The target was lipoate--protein ligase from Chloroflexota, possibly a single domain of it: MKTATLTRKIPGGKLVRLDLTYSDHIESAKITGDFFLHPEDTLEALVAVIQGTALPINPTALTAKLEQVLADNNAQLIGASPADLVAILQEALT

The starting binder was this nanobody, numbered sequentially along its chain: QVQLVESGGGLVQAGGSLRLSCAASGSSISIYKIGWYRQAPGKQRELVAAIFTDGGTYYADSVKGRFTLSRDNAKNTVYLQMNSLKPEDTAVYYCNVRGSGSYWGQGTQVTVSS

In silico complex, binder last:
Amino acid sequence: MKTATLTRKIPGGKLVRLDLTYSDHIESAKITGDFFLHPEDTLEALVAVIQGTALPINPTALTAKLEQVLADNNAQLIGASPADLVAILQEALT
Amino acid sequence: QVQLVESGGGLVQAGGSLRLSCAASGSSISIYKIGWYRQAPGKQRELVAAIFTDGGTYYADSVKGRFTLSRDNAKNTVYLQMNSLKPEDTAVYYCNVRGSGSYWGQGTQVTVSS
Repeated sequence: MKTATLTRKIPGGKLVRLDLTYSDHIESAKITGDFFLHPEDTLEALVAVIQGTALPINPTALTAKLEQVLADNNAQLIGASPADLVAILQEALT
Repeated sequence: QVQLVESGGGLVQAGGSLRLSCAASGSSISIYKIGWYRQAPGKQRELVAAIFTDGGTYYADSVKGRFTLSRDNAKNTVYLQMNSLKPEDTAVYYCNVRGSGSYWGQGTQVTVSS
């Protein structure tokens, strides 16, 4: 079981922090930062998709899944994008 | 921990102006992300304006150029100046602060007649 913490300022966006535990898959994930997400409960759905993802991640597929979560929840995410989150995830896991 | 009270809503004719206030107690608003949301009947609540902790602002395209968000830290109050109001701006407006928790006010009704 490994841990990773990464904080990044999204170019043109806001600060995002990821806190991860992982093995051959992502065991737990926490996403915090200065972005807005509404409805706020959408964050749990994003985390649920990330948790259990096998490593190495497929960034295109994971981005598409996170985009679908936003669409399914009619969510507004301001200051970050699903692609931004996946890029930070990839960096934290390497 | 944080209590929020919105005021300033009411009935106004199209083209008119209103200023909404959100008075906070229990903690300083300077440490929070602050948003104004609105919800029209039968619709999902949407974010219309925000101040981030870094001081940056966001306005939804539907209100950009017409709405101005400001805050007065001495009064622990956030304001939403709404100009050039349209009937589609009719909604209950909510103020929200976010930090370690998320806190909402009770809302204030804005009705814009044609």

All structures and binding outcomes below were computed, with no measured affinities behind them.

The first variant combined the binder mutations Phe52 to Trp and Tyr58 to Ser in CDR2 with Ser102 to Ile in CDR3. It ranked lower than the starting design, which was retained. Originally, Phe52 lay against target Lys14, Asp34, Phe35 and Phe36, Tyr58 rested on target Ile78, and Ser102 formed a hydrogen bond with target Glu40. The variant could not be placed reliably on the target, so its contacts were unknown, and no single mutation could be blamed.

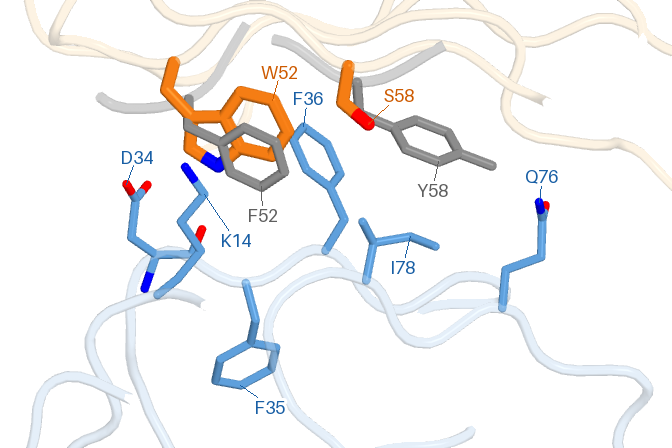
Phe52 to Trp and Tyr58 to Ser, overlaid on the earlier pose near target Phe36 and Ile78, with old side chains gray, new ones orange and target residues blue. The close-ups each come from a single predicted structure, whose polar contacts are dashed; the text goes by what most predictions agree on, which may be fewer bonds.

Changing Ser102 to Glu left the binder about as likely to bind, by the model, and the mutation was not kept. The serine's hydrogen bond to target Glu40 gave way to two negative charges close together, and binder Arg98 stopped packing against that glutamate. Both changes would ordinarily be unfavorable, so the contacts did not explain the steady ranking.

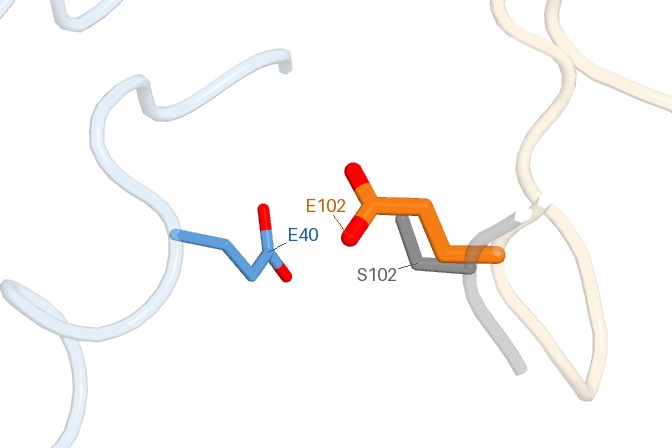
Ser102 to Glu beside target Glu40.

Phe52 to Ile, paired with Ser102 to Phe, lowered the ranking. One mutation replaced the flat ring next to target Phe36 with a branched aliphatic group, and the other removed the hydroxyl that had bonded to target Glu40. Either might have harmed the fit, but there was no dependable model of the complex to examine.

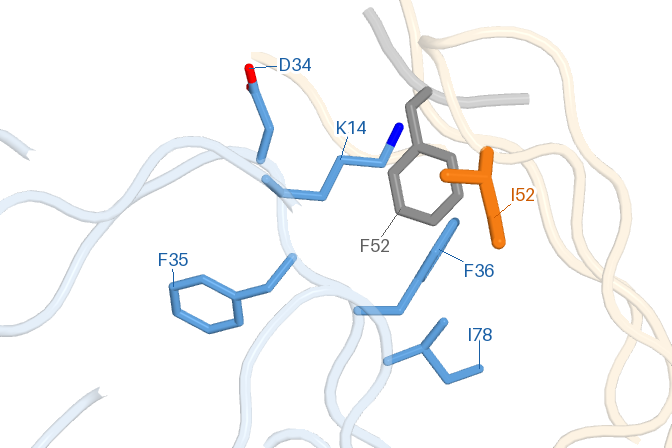
Phe52 to Ile among target Lys14, Asp34, Phe35 and Phe36.

With Lys33 to Val, Phe52 to Asn and Ser102 to Asn together, the model judged binding less likely than for the starting design. Binder Lys33, in CDR1, had donated hydrogen bonds to the backbone of target Gly33 and Phe35 while lying along Asp34 and Phe36. A valine side chain cannot make such bonds, and asparagine offers much less nonpolar surface than phenylalanine. These were plausible costs, although the variant's position on the target was uncertain.

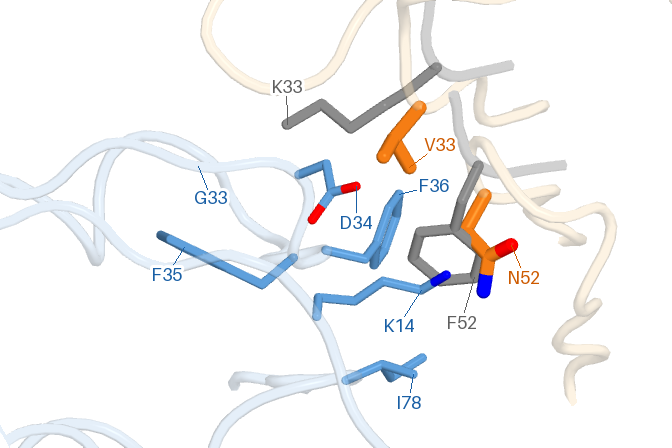
Lys33 to Val and Phe52 to Asn facing the target stretch from Gly33 to Phe36.

Thr53 to Ser, in CDR2, made no appreciable difference to the ranking and was not adopted. Both residues formed hydrogen bonds to target Asp34 through backbone and side chain. Only the threonine also packed against that aspartate, which suggested that its extra methyl group contributed little.

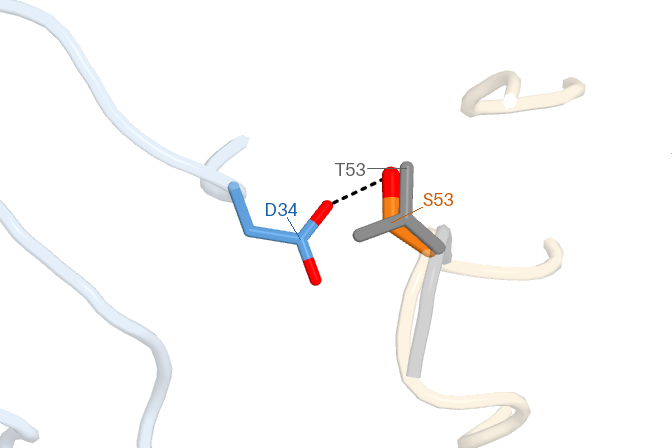
Thr53 to Ser next to target Asp34.

A variant carrying Phe52 to Ile, Tyr58 to Trp and Ser102 to Asn ranked below the starting design. It removed the ring beside target Phe36, enlarged the one on target Ile78 and altered the polar partner of target Glu40. No reliable arrangement was predicted. Every variant with a nonaromatic residue at binder position 52 had ranked lower, hinting that a ring mattered there, although each carried other mutations too.

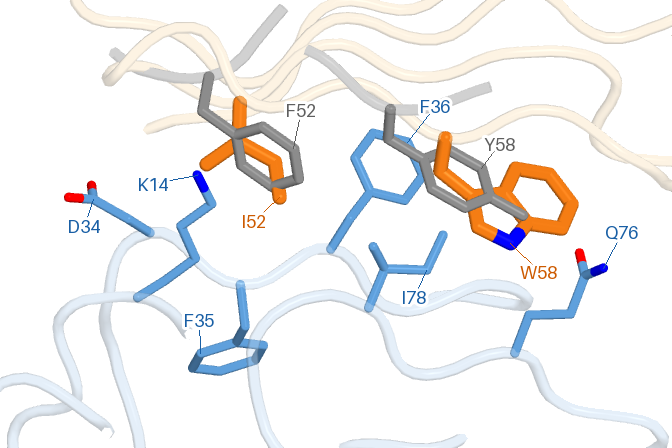
Phe52 to Ile and Tyr58 to Trp near target Phe36, Gln76 and Ile78.

Thr53 to Ser, Gly56 to Ser and Ser102 to Glu jointly made binding less likely in the model, leaving the starting sequence as the best design so far. Binder Gly56, in CDR2, had only grazed target Lys14, and the new contacts could not be established. The other two mutations had each been neutral alone, so the drop could have reflected either Ser56 in this setting or the combination.

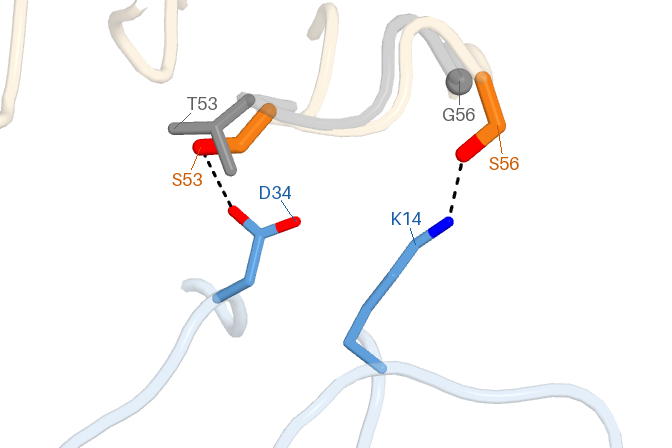
Thr53 to Ser and Gly56 to Ser with target Lys14 and Asp34.

Phe52 to Trp was then made alone. It ranked far higher and became the best design so far. The tryptophan kept the packing against target Lys14 and Phe36 and exchanged that against Asp34 and Phe35 for a hydrogen bond to the Asp34 backbone. Nearby, binder Lys33 gained a salt bridge with target Asp34 while losing its bonds to the target backbone, and binder Thr53 lost its backbone bond to Asp34. The indole probably suited this site because it combines a broad nonpolar face with an NH donor, which phenylalanine lacks. The first variant had contained the same mutation, so its companions there had evidently masked the benefit.

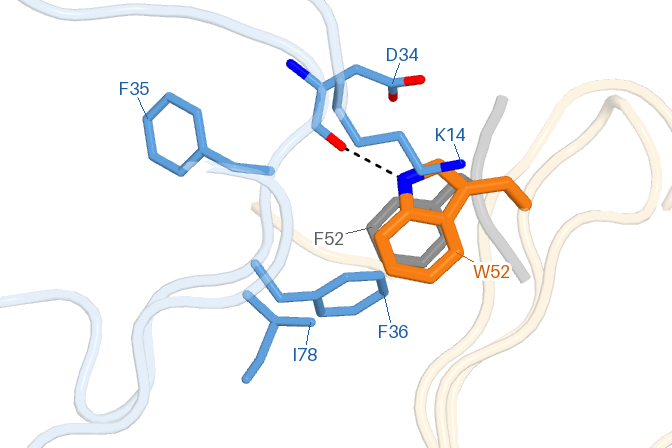
Phe52 to Trp against target Lys14, Asp34, Phe35 and Phe36.

On the Trp52 background, Tyr58 to His with Arg98 to Lys ranked far lower. Histidine still touched target Ile78, and the lysine in CDR3 preserved the arginine's contact with target Phe36 and its salt bridge to Glu40. Binder Trp104, in the framework, lost contact with target His38, whereas binder Lys33 regained its backbone partners and Trp52 added packing against target Asp34. These mixed changes did not account for so large a fall.

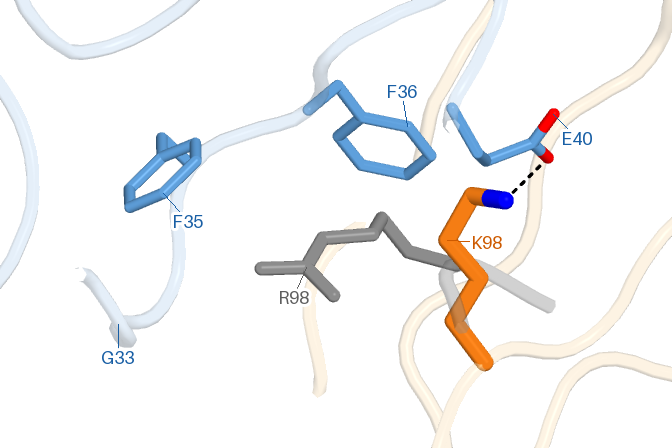
Arg98 to Lys near target Phe36 and Glu40.

The pairing of Gly35 to Leu in CDR1 and Asp54 to Glu in CDR2 was much less likely to bind, by the model. The original residues had made only glancing contact with target Phe36 and Lys14, respectively. Both mutations added bulk, and a leucine might not have fitted where glycine had sat, but without a trustworthy complex this remained conjecture.

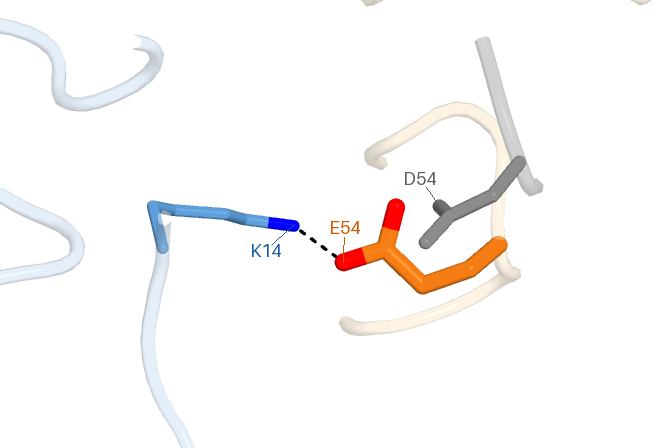
Asp54 to Glu beside target Lys14.

Reverting Trp52 to Phe, alongside Tyr58 to Phe and Arg98 to Leu, sent the ranking sharply down. Each mutation removed a polar group: the indole NH available to the backbone of target Asp34, the hydroxyl of the ring on target Ile78, and the charge paired with target Glu40. The model found no convincing placement. Given the earlier gain from tryptophan, the reversion was a likely contributor.

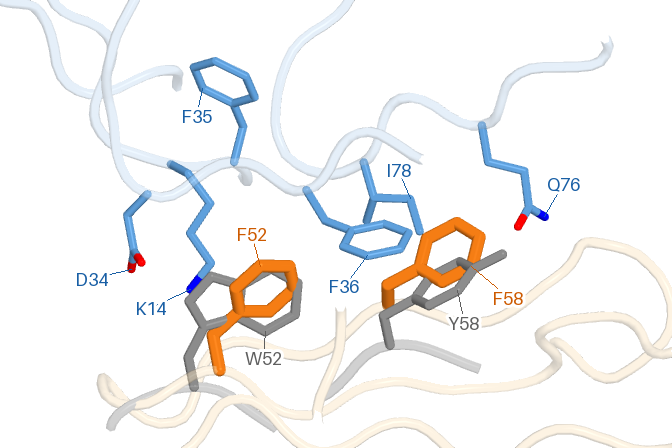
Trp52 to Phe and Tyr58 to Phe near target Asp34, Phe36 and Ile78.

Arg98 to Ile alone ranked far below the best design so far. Isoleucine still met target Phe36 but could not form the salt bridge with Glu40. The effects spread: binder Lys33 lost its packing against target Asp34 and Phe36, and binder Arg45 its packing against target His38. New contacts from binder Tyr37 to target Phe36 and from Trp52 to target Ile78 apparently did not compensate. The cost could have come from the missing charge, the wider rearrangement or both.

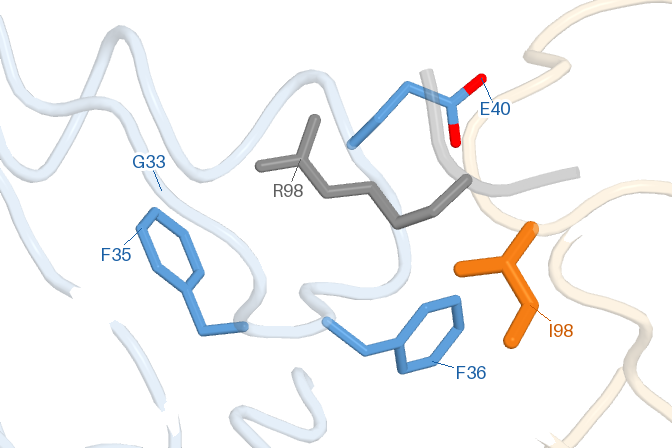
Arg98 to Ile with target Gly33, Phe35, Phe36 and Glu40.

After Trp52 to Tyr, the model rated binding far less likely, and the tryptophan stayed. The tyrosine's contacts could not be assigned with confidence. Tyrosine is also aromatic and can donate a hydrogen bond, but its ring is smaller and its donor points elsewhere. The site therefore seemed to favor the particular shape of indole, which covered target Lys14 and Phe36 while reaching the Asp34 backbone.

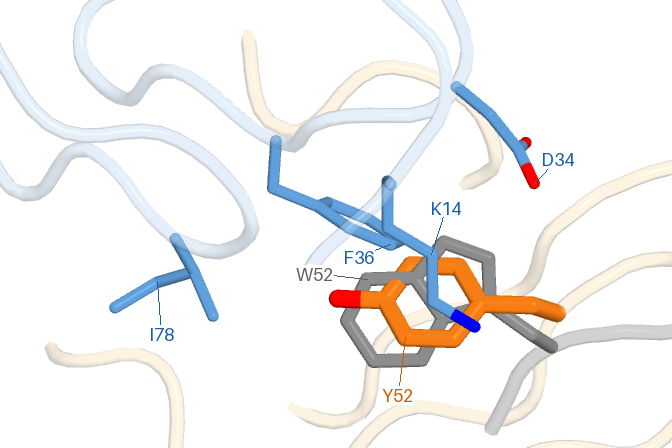
Trp52 to Tyr among target Lys14, Asp34, Phe36 and Ile78.

Ile31 to Ser and Tyr58 to Trp together ranked higher, and both were carried forward in the best design so far. Binder position 31, in CDR1, had no persistent contact with the target before or after, while position 58 continued to rest on target Ile78. A larger ring may have covered that hydrophobic side chain more fully, although an indirect effect of Ser31 could not be excluded. Trp58 had appeared earlier in a lower-ranked variant, but there its neighbor was Ile52.

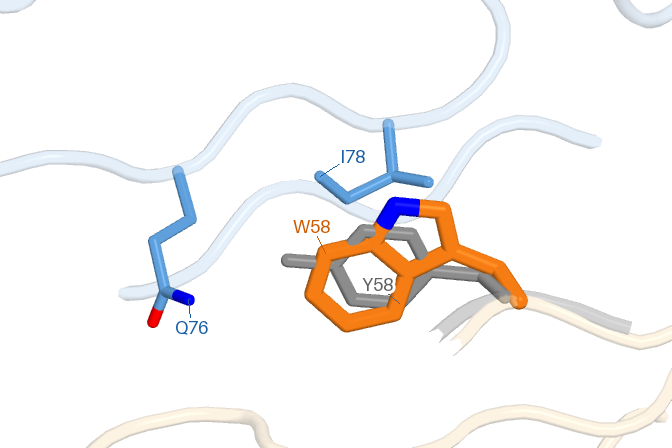
Tyr58 to Trp beside target Gln76 and Ile78.

Adding Ala50 to Phe and Asp54 to Thr, both in CDR2, produced a much lower ranking. The small alanine had sat directly against target Phe36, whereas the aspartate had scarcely reached target Lys14. A phenyl ring could well have crowded Phe36, but the complex was too uncertain to show this, and the two mutations were not tested apart.

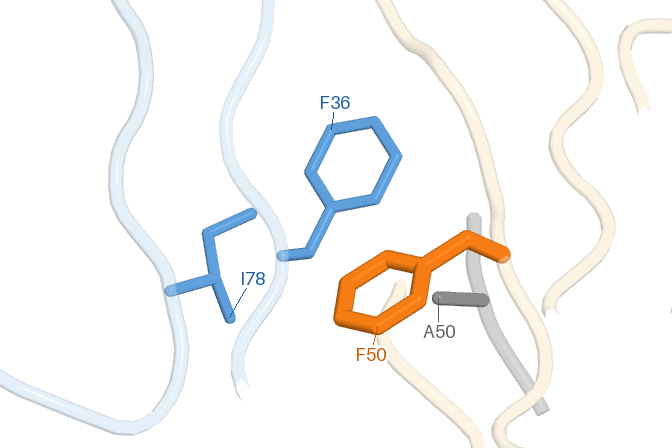
Ala50 to Phe near target Phe36 and Ile78.

Arg98 to Val ranked about level with the best design so far and was not retained. In this background the arginine packed against target Phe36 without a salt bridge to Glu40, and valine kept that packing. Binder Lys33 gained a hydrogen bond to the backbone of target Gly33, and the backbone of binder Gly99 gained one to target Glu40. The contrast with isoleucine may have arisen because there was now no salt bridge to lose, and because Glu40 found another partner.

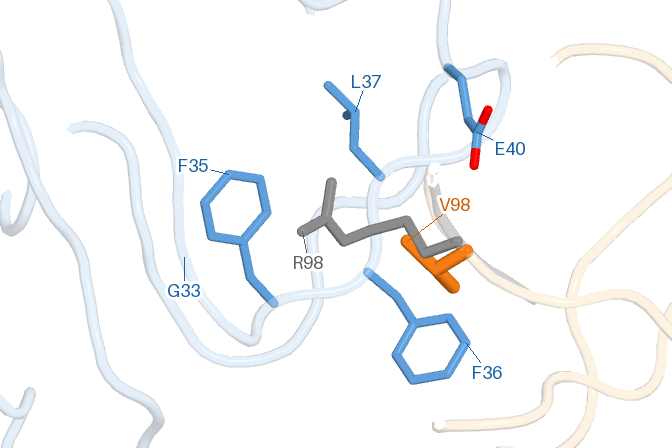
Arg98 to Val near target Phe36, Leu37 and Glu40.

Gly99 to Ile, in CDR3, left the binder less likely to bind, by the model. Neither residue touched the target consistently, yet neighboring binder Arg98 lost its contact with target Phe36. Glycine permits backbone conformations that a branched side chain disfavors, so the mutation may have acted by reshaping the loop.

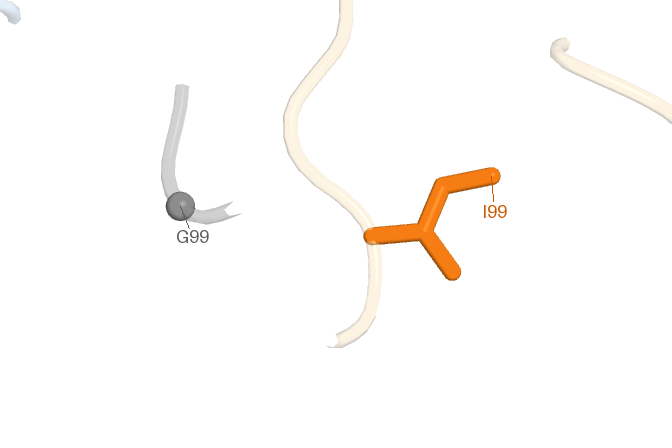
Gly99 to Ile, with the old binder overlaid on the new pose and no target residue near enough to draw.

Gly56 to Ser, Val97 to His and Arg98 to Tyr ranked higher as a set, and all three were kept. Ser56 formed a hydrogen bond to target Lys14, where glycine had made no lasting contact, and His97 came just within reach of target Glu40. Tyr98 extended the arginine's packing from target Phe36 to Leu37 and Glu40 as well. Binder Lys33 gained hydrogen bonds to the backbone of target Asp34 and Phe35, and the backbone of binder Gly99 bonded to Glu40, although binder Arg45 lost its packing against target His38. The broader aromatic contact and the added hydrogen bonds may both have helped, but their shares could not be separated.

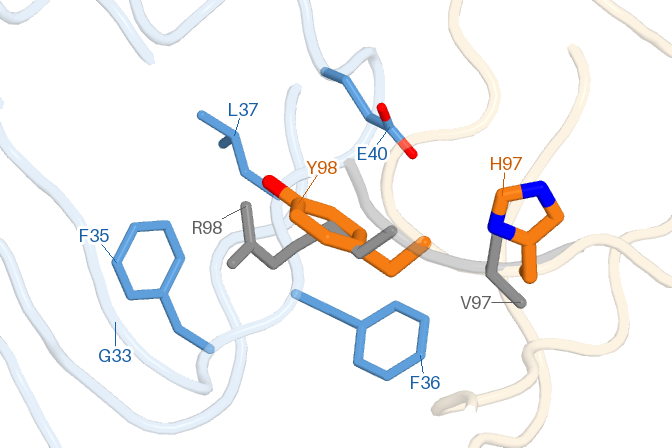
Arg98 to Tyr and Val97 to His near target Phe36, Leu37 and Glu40.

This variant, carrying Ser31, Trp52, Ser56, Trp58, His97 and Tyr98, was the best overall. Its interface was predicted with confidence, and by the model it was far more likely to bind than the starting design. Its sequence was: QVQLVESGGGLVQAGGSLRLSCAASGSSISSYKIGWYRQAPGKQRELVAAIWTDGSTWYADSVKGRFTLSRDNAKNTVYLQMNSLKPEDTAVYYCNHYGSGSYWGQGTQVTVSS

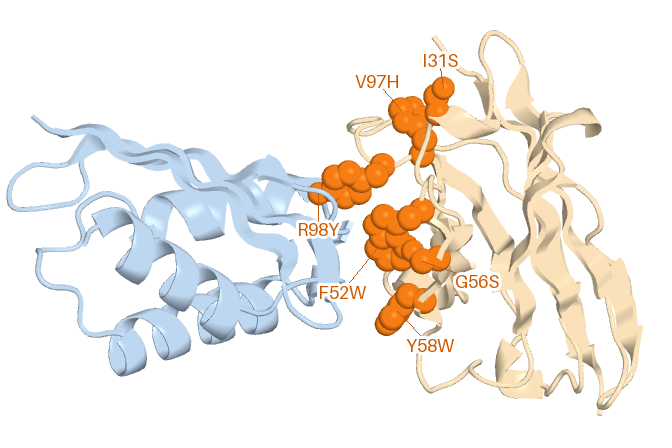
The whole final complex, with the target pale blue, the binder pale orange and the side chains that differ from the start as orange spheres.

Taken together, the predictions favored a binder that surrounded target Phe36 with nonpolar surface, supplied by Leu47, Ala50, Trp52, Tyr98 and the side chain of Lys33, and that added hydrogen bonds around this core. The clearest preference was for tryptophan at binder position 52, the only single mutation to raise the ranking. Tryptophan at 58 on target Ile78, serine at 56 beside target Lys14 and tyrosine at 98 were favored within combinations. The best design also kept the positive charge of Lys33 against target Asp34. Its framework contacts were never varied: binder Tyr37, Arg45 and Trp104 met target His38, Gln44 met target Asn74, and Leu47 met target Gln76.

The predictions argued against smaller rings at binder position 52 and against isoleucine at 98 or 99, although the tolerance of position 98 seemed to depend on its background. Less directly, they discouraged nonaromatic residues at 52, removal of Lys33, and bulk in place of Gly35 or Ala50. Single mutations at Thr53 and Ser102 offered no gain. The favored pattern was thus large aromatic side chains at binder positions 52, 58 and 98, hydrogen-bonding ones at 33 and 56, and small residues at 35, 50 and 99.